# Fitting a Minibinder to YdaF, Mutation by Mutation

The target, YdaF from Bacillaceae, is a putative ribosomal N-acetyltransferase, and the site considered here poses a mixed chemical problem. Its helices offer greasy Phe57, Phe60 and Ala63 beside charged Lys24, Asp53, Glu59, Lys66 and Arg67. Nearby strands and loops add Thr44, Trp45, Arg46, Asp88, Glu99, Arg137 and Met164. A binder must cover the greasy parts while placing its charges opposite their partners.

Target sequence: MNNNPFSPFPVLKTDRLILRNVEKTDLQDIFDYASDLNLTTYLTWRAHQTLADTEGFIEFILASNKRHMGATWVIVWKENNRVIGTIDLSWNQKHYSAELAYALSRKYWRKGIGTEAVQEIVRFGFEEVKLERIHARCHPKNEASYKLMEKTGMIYEGTLRKSMRRKGKQEDIKIYSILKSEFEG

The 71-residue starting binder met this surface with helix 2, helix 3 and a C-terminal tail.

Starting binder sequence: MTFEEMVDKLAEDFREDKIDNEDFQYEFYQLFAELEKTYDPNSPEYEEQENRLIDLYEAWRDDSGSPELFR

Here is the predicted structure of the unmutated complex.
């Protein structure tokens, strides 16, 4: 058998979280946080307006996970077994590198939950996927995001000036990264 | 408009720079929701259209330089 960490799709566990593939029954839980306009202020996607928006997102995750273009996990809060967010790696197979992104229900912010999820995905990326580099991008005004990147050991690489068109504006983007050697040493 | 025509229109709008990234993502997810309603998930037609949507997404992602900014 091949030692493919995505066959079967990996279920990851932390003290408080289960990270697993999405299920169609997660629809209402995902819609509840993805429809929050305040969550999407600095993101590149619009808040979900109907359950159909969330159905499409779920079907996309299922399709993309089957094709190994990256991996998206739902974040499950162990205490109540509810889905409270998503976290993903999108990789470039040629360069052993990946971009990390996540969205977390605002009810679960400022409790170390985002940090806990990111730390486990970073561990998985280096130890199991054998990546050399993991990076993440954020809007410069998204202090919660880049503070979380710093807490997980990511290092500021720079600001790409006016590098992204978002919601009709040309905006700067901050980049943070962590290397395998930094994770190990 | 048929499902295939809707996919064709989104692909054309993307190629002709007639759609911004936020609207592309919105319409793309709508097509994924419609896919399940239009085709039997176990059919070869479903797999064919699913592959078309994923290929379009990959083209868009590569061109836009985006994945989503996270929070």
């Amino acid at each position: 058998m091949n030692n493919n960490p995505f066959s079967p799709f990996p279920v990851l566990k932390t003290d408080r979280l289960i990270l697993r593939n999405v299920e169609k029954t997660d629809l209402q839980d995902i819609f509840d946080y993805a429809s929050d306009l305040n969550l999407t202020t600095y993101l590149t996607w619009r808040a979900h307006q109907t359950l159909a928006d969330t159905e499409g997102f779920i079907e996309f995750i299922l399709a993309s996970n089957k094709r190994h273009m990256g991996a998206t996990w739902v974040i499950v809060w162990k205490e109540n077994n509810r889905v409270i967010g998503t976290i993903d790696l999108s990789w470039n197979q040629k360069h052993y590198s990946a971009e990390l992104a996540y969205a977390l229900s605002r009810k679960y912010w400022r409790k170390g939950i985002g940090t806990e999820a990111v730390q486990e995905i970073v561990r998985f990326g280096f130890e199991e996927v054998k990546l050399e580099r993991i990076h993440a991008r954020c809007h410069p005004k998204n202090e919660a995001s880049y503070k979380l990147m710093e807490k997980t050991g990511m290092i500021y690489e720079g600001t790409l000036r006016k590098s992204m068109r978002r919601k009709g504006k040309q905006e700067d983007i901050k980049i943070y990264s962590i290397l395998k050697s930094e994770f190990e040493g | 408009m048929t499902f295939e025509e809707m996919v064709d229109k989104l692909a054309e709008d993307f190629r002709e720079d007639k759609i911004d990234n936020e609207d592309f993502q919105y319409e793309f997810y709508q097509l994924f929701a419609e896919l399940e309603k239009t085709y039997d998930p176990n059919s070869p037609e479903y797999e064919e259209q699913e592959n078309r949507l994923i290929d379009l997404y990959e083209a868009w992602r590569d061109d836009s330089g985006s994945p989503e900014l996270f929070r």

All structures and effects below come from computer prediction, not measurement, and real binding may differ. Each design was compared with the working design, the best so far, which was replaced only when a new one was predicted to be better.

## Design 1: p.Glu50Ser

The modeled complex suggested that p.Glu50Ser, versus the working design, left binding about the same, so the working design stayed. On binder helix 3, Glu50 had packed on target Ala63 and formed a salt bridge with target Lys66. Ser50 only grazed Ala63. That salt bridge may contribute little to the predicted binding.

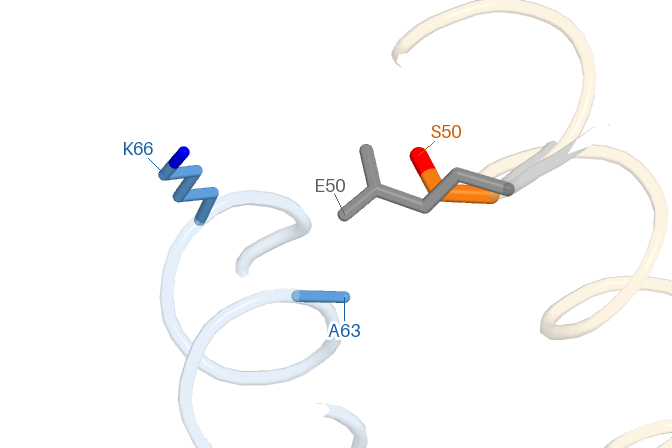
Binder p.Glu50Ser near target Ala63 and Lys66, with the old side chain gray, the new one orange and the target blue. These views use one predicted model apiece and draw its polar contacts as dashes; only those that persist from model to model count as bonds in the text.

## Design 2: p.Gln25Thr, p.Ile54Asn, p.Ser66Trp and p.Phe70Met

Swapped into the working design, p.Gln25Thr, p.Ile54Asn, p.Ser66Trp and p.Phe70Met together were predicted to impair binding, and were dropped. Thr25 on helix 2 lost the side-chain hydrogen bond to the backbone of target Thr44. On helix 3, Ile54 had packed on target Phe60, Ala63, Arg67 and Met69; Asn54 kept only Arg67. In the tail, Trp66 packed on Thr44, and Met70 gained broad contact, including target Leu100 and Met149. Polar Asn54 may suit its greasy neighbors poorly, but the four mutations cannot be separated.

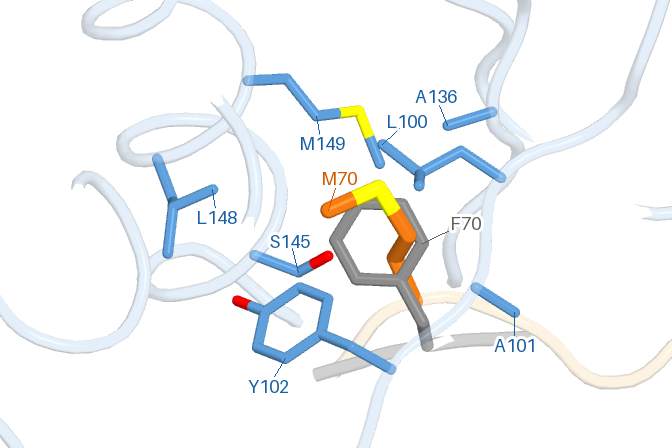
Binder p.Phe70Met near target Leu100, Ala101, Tyr102, Ala136, Ser145, Leu148 and Met149.

## Design 3: p.Ile54Met

p.Ile54Met was predicted to be favorable for binding and entered the working design. On helix 3, Met54 kept the old Ile54 contacts with target Phe60, Ala63 and Arg67, and exchanged Met69 for Ser64. In the tail, Phe70 also gained packing on target Val118. Met's longer, more flexible side chain may fit this greasy patch better than branched Ile.

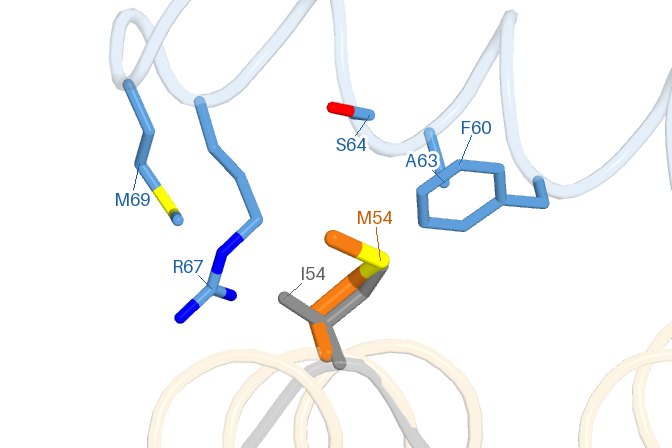
Binder p.Ile54Met near target Phe60, Ala63, Ser64, Arg67 and Met69.

## Design 4: p.Glu50Gln

Set against the working design, p.Glu50Gln was predicted to match it, and was not carried forward. Gln50 on helix 3 kept Glu50's packing on target Ala63 but, being uncharged, lost the salt bridge with target Lys66. The backbone of binder Glu68 also lost a hydrogen bond to target Arg137. As with Ser50, the missing charge pair seemed to matter little.

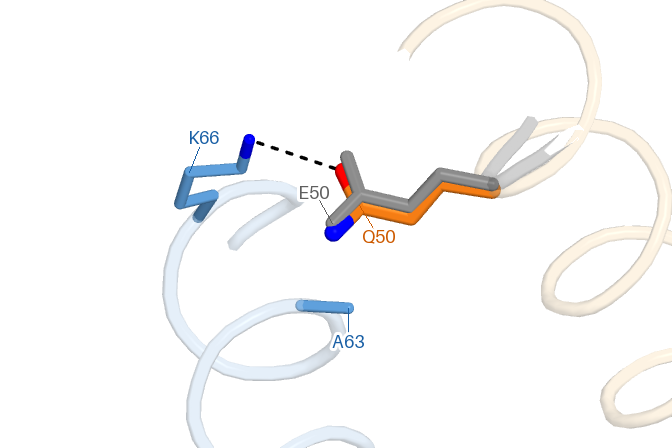
Binder p.Glu50Gln near target Ala63 and Lys66.

## Design 5: p.Tyr46Gln, p.Tyr57Arg and p.Arg71Leu

The modeled complex suggested that p.Tyr46Gln, p.Tyr57Arg and p.Arg71Leu, versus the working design, loosened binding, so all three were dropped. On helix 3, Tyr46 had only grazed target Glu59, and Gln46 made no steady contact. Arg57 still packed on target Phe60. In the tail, Leu71 gave up Arg71's hydrogen bonds with target Tyr102 but packed on Ala101 and Tyr102. Elsewhere, binder Glu50 and Glu58 lost salt bridges with target Lys66 and Arg67. These combined losses may have contributed, though no single mutation can be blamed.

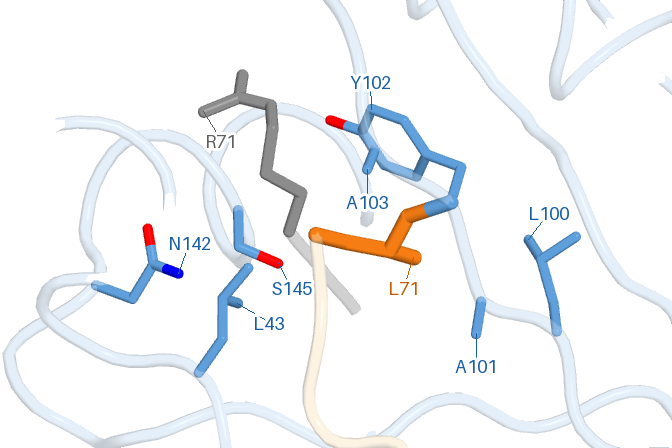
Binder p.Arg71Leu near target Leu43, Leu100, Ala101, Tyr102, Ala103, Asn142 and Ser145.

## Design 6: p.Tyr26His and p.Tyr29Ile

Swapped into the working design, p.Tyr26His and p.Tyr29Ile were predicted to boost binding, and both were kept. On helix 2, His26 packed on target Arg46 as Tyr26 had. Ile29 retained Tyr29's packing on target Gly56 and Phe57, but exchanged Phe60 for Asp53. Binder Gln25 gained contact with target Trp45, while Leu69 in the tail lost Thr44 and Met164. The contacts do not clearly explain the gain, nor which mutation supplied it.

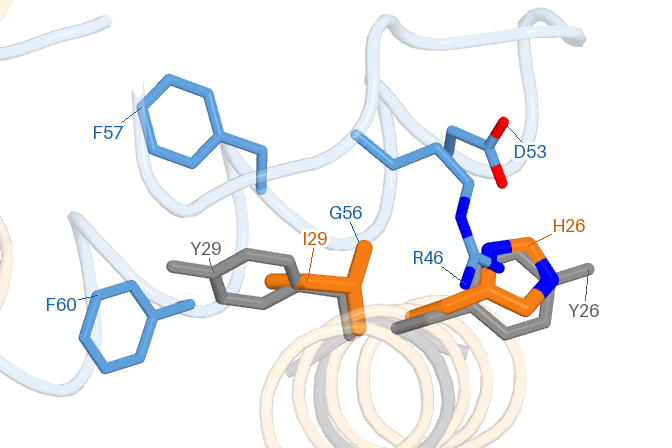
Binder p.Tyr26His and p.Tyr29Ile near target Arg46, Asp53, Gly56, Phe57 and Phe60.

## Design 7: p.Tyr57Ile, p.Glu68Asp, p.Leu69Met and p.Phe70Asp

The set p.Tyr57Ile, p.Glu68Asp, p.Leu69Met and p.Phe70Asp was predicted to be strongly unfavorable for binding, and was dropped. Previously, Tyr57 on helix 3 had packed on target Phe60 and Met69. In the tail, Glu68 had packed on target Thr44 and Phe70 on Leu43, while Leu69 grazed Ala101 and Arg137. None of the four replacements could be placed reliably against the target, so their contacts offer no sound explanation.

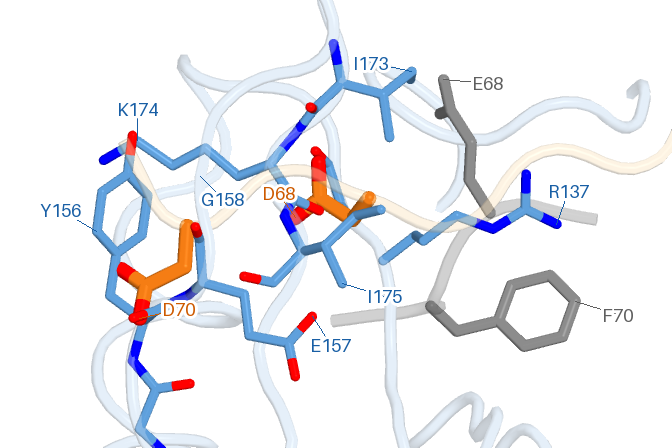
Binder p.Glu68Asp and p.Phe70Asp, laid onto the earlier design's pose, near target Arg137, Cys138, Ile155, Tyr156, Glu157, Gly158, Ile173, Lys174 and Ile175.

## Design 8: p.Ser66Leu, p.Pro67Arg, p.Glu68Val and p.Arg71Leu

Set against the working design, p.Ser66Leu, p.Pro67Arg, p.Glu68Val and p.Arg71Leu were predicted to outperform it together, and all were kept. These tail positions had made mostly slight contacts, apart from Glu68 packing on target Thr44. Leu66 now packed on target Met164, Val68 on Phe57 and Phe60, and Leu71 on Ala101 and Tyr102. Arg67 formed salt bridges with target Asp88 and Glu99, although it also lay near like-charged Arg137. Better matching of greasy and charged surfaces may have helped, with the credit undivided.

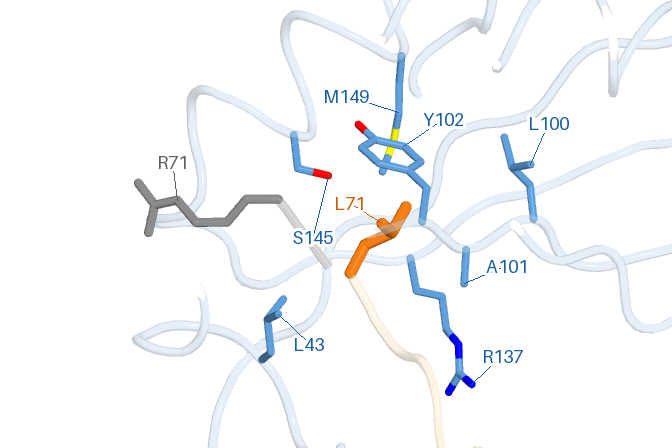
Binder p.Arg71Leu, with the old binder laid onto the new pose, near target Leu43, Leu100, Ala101, Tyr102, Arg137, Ser145 and Met149.

## Design 9: p.Asp20Ser

The modeled complex suggested that p.Asp20Ser, versus the working design, greatly weakened binding, so Asp20 stayed. This loop residue touched nothing steadily on the target before or after the change. Elsewhere, binder Arg67 lost its salt bridge with target Glu99, and the backbone of Asn51 lost a hydrogen bond to target Arg67. Nothing in the direct contacts of position 20 explains so large an effect.

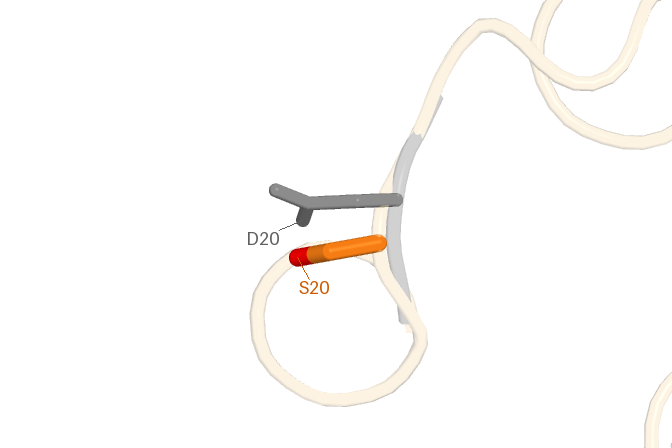
Binder p.Asp20Ser, with no target residue close enough to be drawn.

## Design 10: p.Leu66Met and p.Leu69Ala

Swapped into the working design, p.Leu66Met and p.Leu69Ala were predicted to impair binding severely, and were dropped. In the tail, Met66 gained packing on target Thr44, Arg137, Cys138 and Ile173 beyond Leu66's contact with Met164. Ala69 lost Leu69's packing on Phe57 and Asp88. The binder also settled differently on the target, so these local exchanges cannot account for the result on their own.

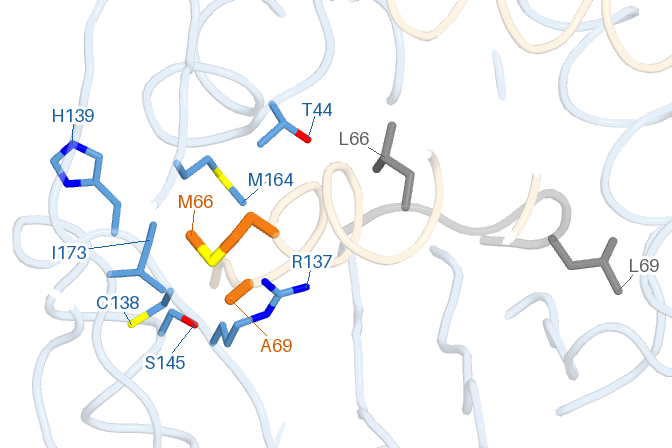
Binder p.Leu66Met and p.Leu69Ala, with the old binder laid onto the new pose, near target Thr44, Arg137, Cys138, His139, Ser145, Met164 and Ile173.

## Design 11: p.Glu36Ala

p.Glu36Ala was predicted to be roughly neutral for binding, and the working design kept Glu36. On helix 2, Glu36 had formed a salt bridge with target Lys24 while sitting close to like-charged target Glu59. Ala36 lost that bridge and packed on Glu59. Removing an attraction and a repulsion together may explain the small net effect.

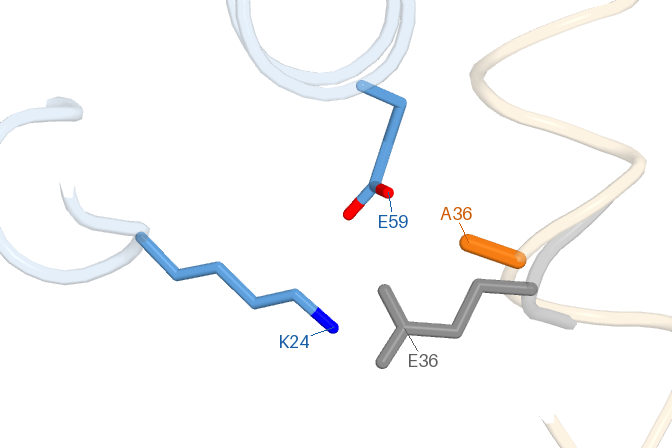
Binder p.Glu36Ala near target Lys24 and Glu59.

## Design 12: p.His26Gln, p.Tyr46Arg, p.Met54Tyr and p.Leu66Asn

Set against the working design, p.His26Gln, p.Tyr46Arg, p.Met54Tyr and p.Leu66Asn were predicted to fall far short of it, and were dropped. Gln26 on helix 2 traded packing on target Arg46 for a hydrogen bond to Asp53. On helix 3, Arg46 gained a salt bridge with target Glu59 but sat near like-charged Lys66, and Tyr54 lost Met54's contact with Ala63. Asn66 in the tail touched target Thr44 and Met164. Polar Asn beside greasy Met164 may be a poor exchange, but no mutation was isolated.

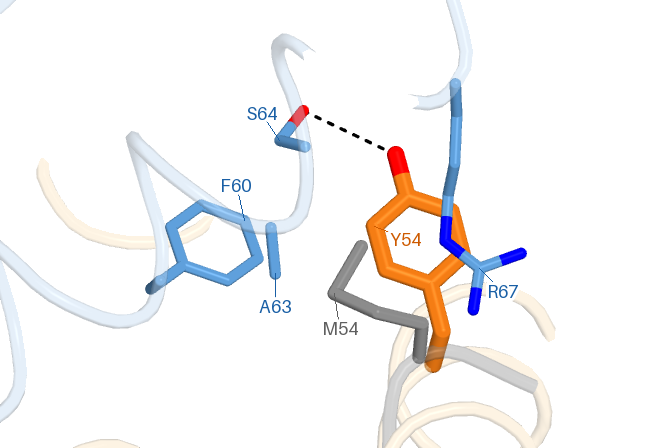
Binder p.Met54Tyr near target Phe60, Ala63, Ser64 and Arg67.

## Design 13: p.Glu22Arg, p.Leu66Asn, p.Arg67Glu and p.Phe70Lys

The modeled complex suggested that p.Glu22Arg, p.Leu66Asn, p.Arg67Glu and p.Phe70Lys, versus the working design, greatly loosened binding, so none was kept. On helix 2, Arg22 exchanged Glu22's salt bridge with target Arg46 for one with Asp53. In the tail, Asn66 lost Leu66's packing on Met164, Glu67 lost Arg67's bridges to Asp88 and Glu99, and Lys70 lay near like-charged Arg137. The binder also shifted. Reversing the charge at position 67 may have hurt, although the mutations came together.

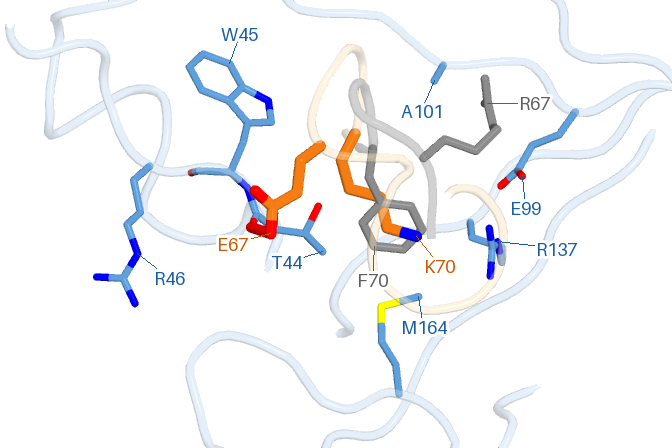
Binder p.Arg67Glu and p.Phe70Lys near target Thr44, Trp45, Arg46, Glu99, Ala101, Arg137 and Met164.

## Design 14: p.Ala59Val, p.Leu69Gly and p.Phe70Lys

Swapped into the working design, p.Ala59Val, p.Leu69Gly and p.Phe70Lys were predicted to boost binding, and all three were kept. Val59 on helix 3, like Ala59, had no steady target contact. In the tail, Gly69 lost Leu69's packing on target Phe57 and Asp88, but its backbone hydrogen-bonded to Trp45. Lys70 replaced Phe70's packing on Thr44, Arg137 and Met164 with a salt bridge to Asp88 and a hydrogen bond to Thr72. That opposite-charge pairing may have helped, though the gain belongs to the set.

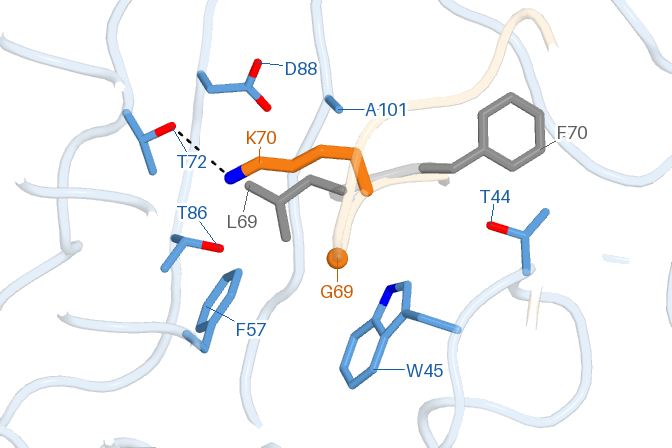
Binder p.Leu69Gly and p.Phe70Lys near target Thr44, Trp45, Phe57, Thr72, Thr86, Asp88 and Ala101.

## Design 15: p.Lys37Arg, p.Pro41Ser and p.Glu58Phe

The set p.Lys37Arg, p.Pro41Ser and p.Glu58Phe was predicted to be about neutral for binding, and was not carried forward. Arg37 on helix 2 gained a salt bridge with target Glu55, which Lys37 had only grazed. Position 41, in a loop, had no steady contact either way. On helix 3, Phe58 lost Glu58's salt bridge with target Arg67 but packed on Arg67 and Met69. These gains and losses may roughly cancel.

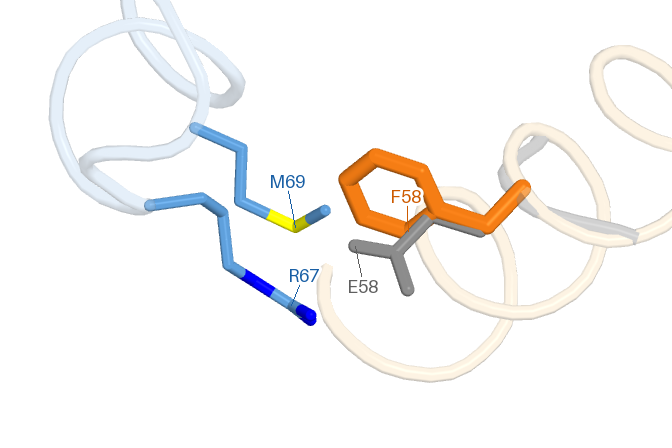
Binder p.Glu58Phe near target Arg67 and Met69.

## Design 16: p.Asp23Glu, p.Glu58Ala, p.Arg67Asn and p.Leu71Tyr

Set against the working design, p.Asp23Glu, p.Glu58Ala, p.Arg67Asn and p.Leu71Tyr were predicted to perform about equally, and were left out. Glu23 on helix 2 lost Asp23's salt bridge with target Arg46, and Ala58 on helix 3 lost one with Arg67. In the tail, Asn67 exchanged its bridges to Asp88 and Glu99 for a hydrogen bond to Ser90. Tyr71 kept Leu71's contacts and added packing on Thr44. A new salt bridge from binder Glu50 to target Arg67 may have offset part of the loss.

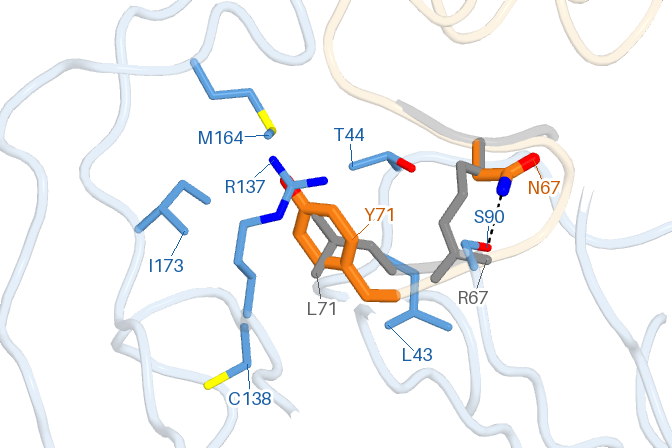
Binder p.Arg67Asn and p.Leu71Tyr near target Leu43, Thr44, Ser90, Arg137, Cys138, Met164 and Ile173.

## Design 17: p.His26Gln and p.Tyr46Phe

The modeled complex suggested that p.His26Gln and p.Tyr46Phe, versus the working design, greatly weakened binding, so neither was kept. On helix 2, Gln26 lost His26's packing on target Arg46 and only grazed Gly56. On helix 3, Phe46 lost Tyr46's slight contact with target Glu59. The binder also adopted a different placement, and these small local losses do not fully explain the size of the effect.

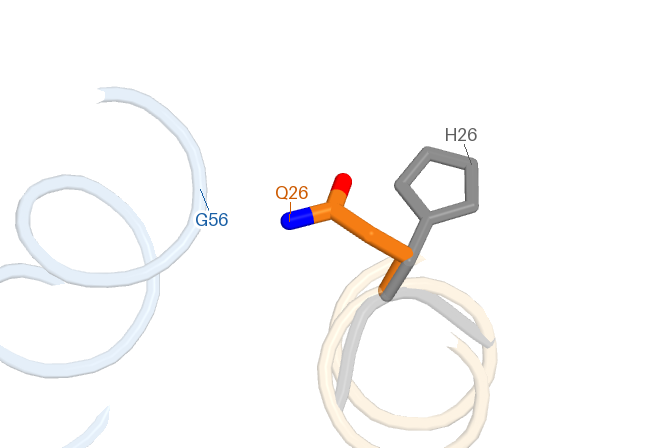
Binder p.His26Gln, with the old binder laid onto the new pose, near target Gly56.

## The resulting binder

The best design overall was the one formed by adding p.Ala59Val, p.Leu69Gly and p.Phe70Lys. It was predicted to be far better than the starting binder, with a confidently modeled interface.

Final binder sequence: MTFEEMVDKLAEDFREDKIDNEDFQHEFIQLFAELEKTYDPNSPEYEEQENRLMDLYEVWRDDSGLRVGKL

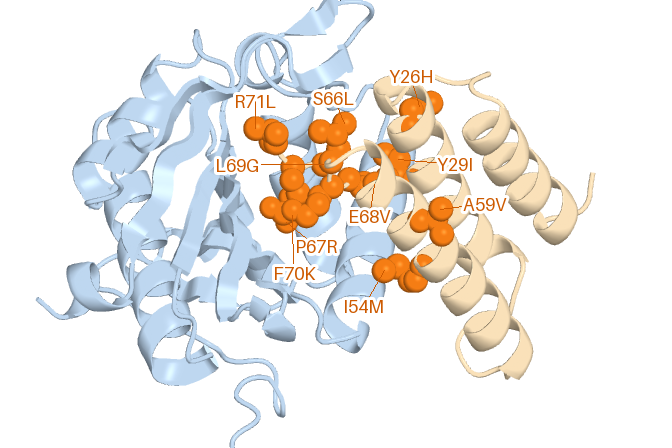
The whole final complex, with the target pale blue, the binder pale orange and the side chains that differ from the start as orange spheres.

## What this target wants from a binder

The predictions favored a greasy helical core: Phe28, Phe32, Met54 and Tyr57 of the binder against target Phe60 and its neighbors. Met54 had the clearest support, because it was tested alone against Ile. Asn54 and Tyr54 appeared only in weaker sets.

Around that core, the predictions favored acidic Glu22 and Asp23 facing target Arg46, and Gln25 reaching the backbone of Thr44. His26 and Ile29 improved the design as a pair, while Gln26 appeared in two much weaker sets.

In the tail, Leu66 suited greasy Met164, while Arg67 and Lys70 could pair with acidic Asp88. These preferences keep some doubt: Asn67 was tolerated in a mixed set, and Lys70 appeared in both a stronger and a much weaker one. An acidic residue at position 67 or 70 is best avoided, since both occurred only in much weaker sets.

Positions 36 and 50 tolerated loss of charge when changed alone. Asp20 deserves caution: it touched nothing on the target, yet replacing it alone was predicted to be very costly. Contacts are a useful guide to this surface, but not a complete one.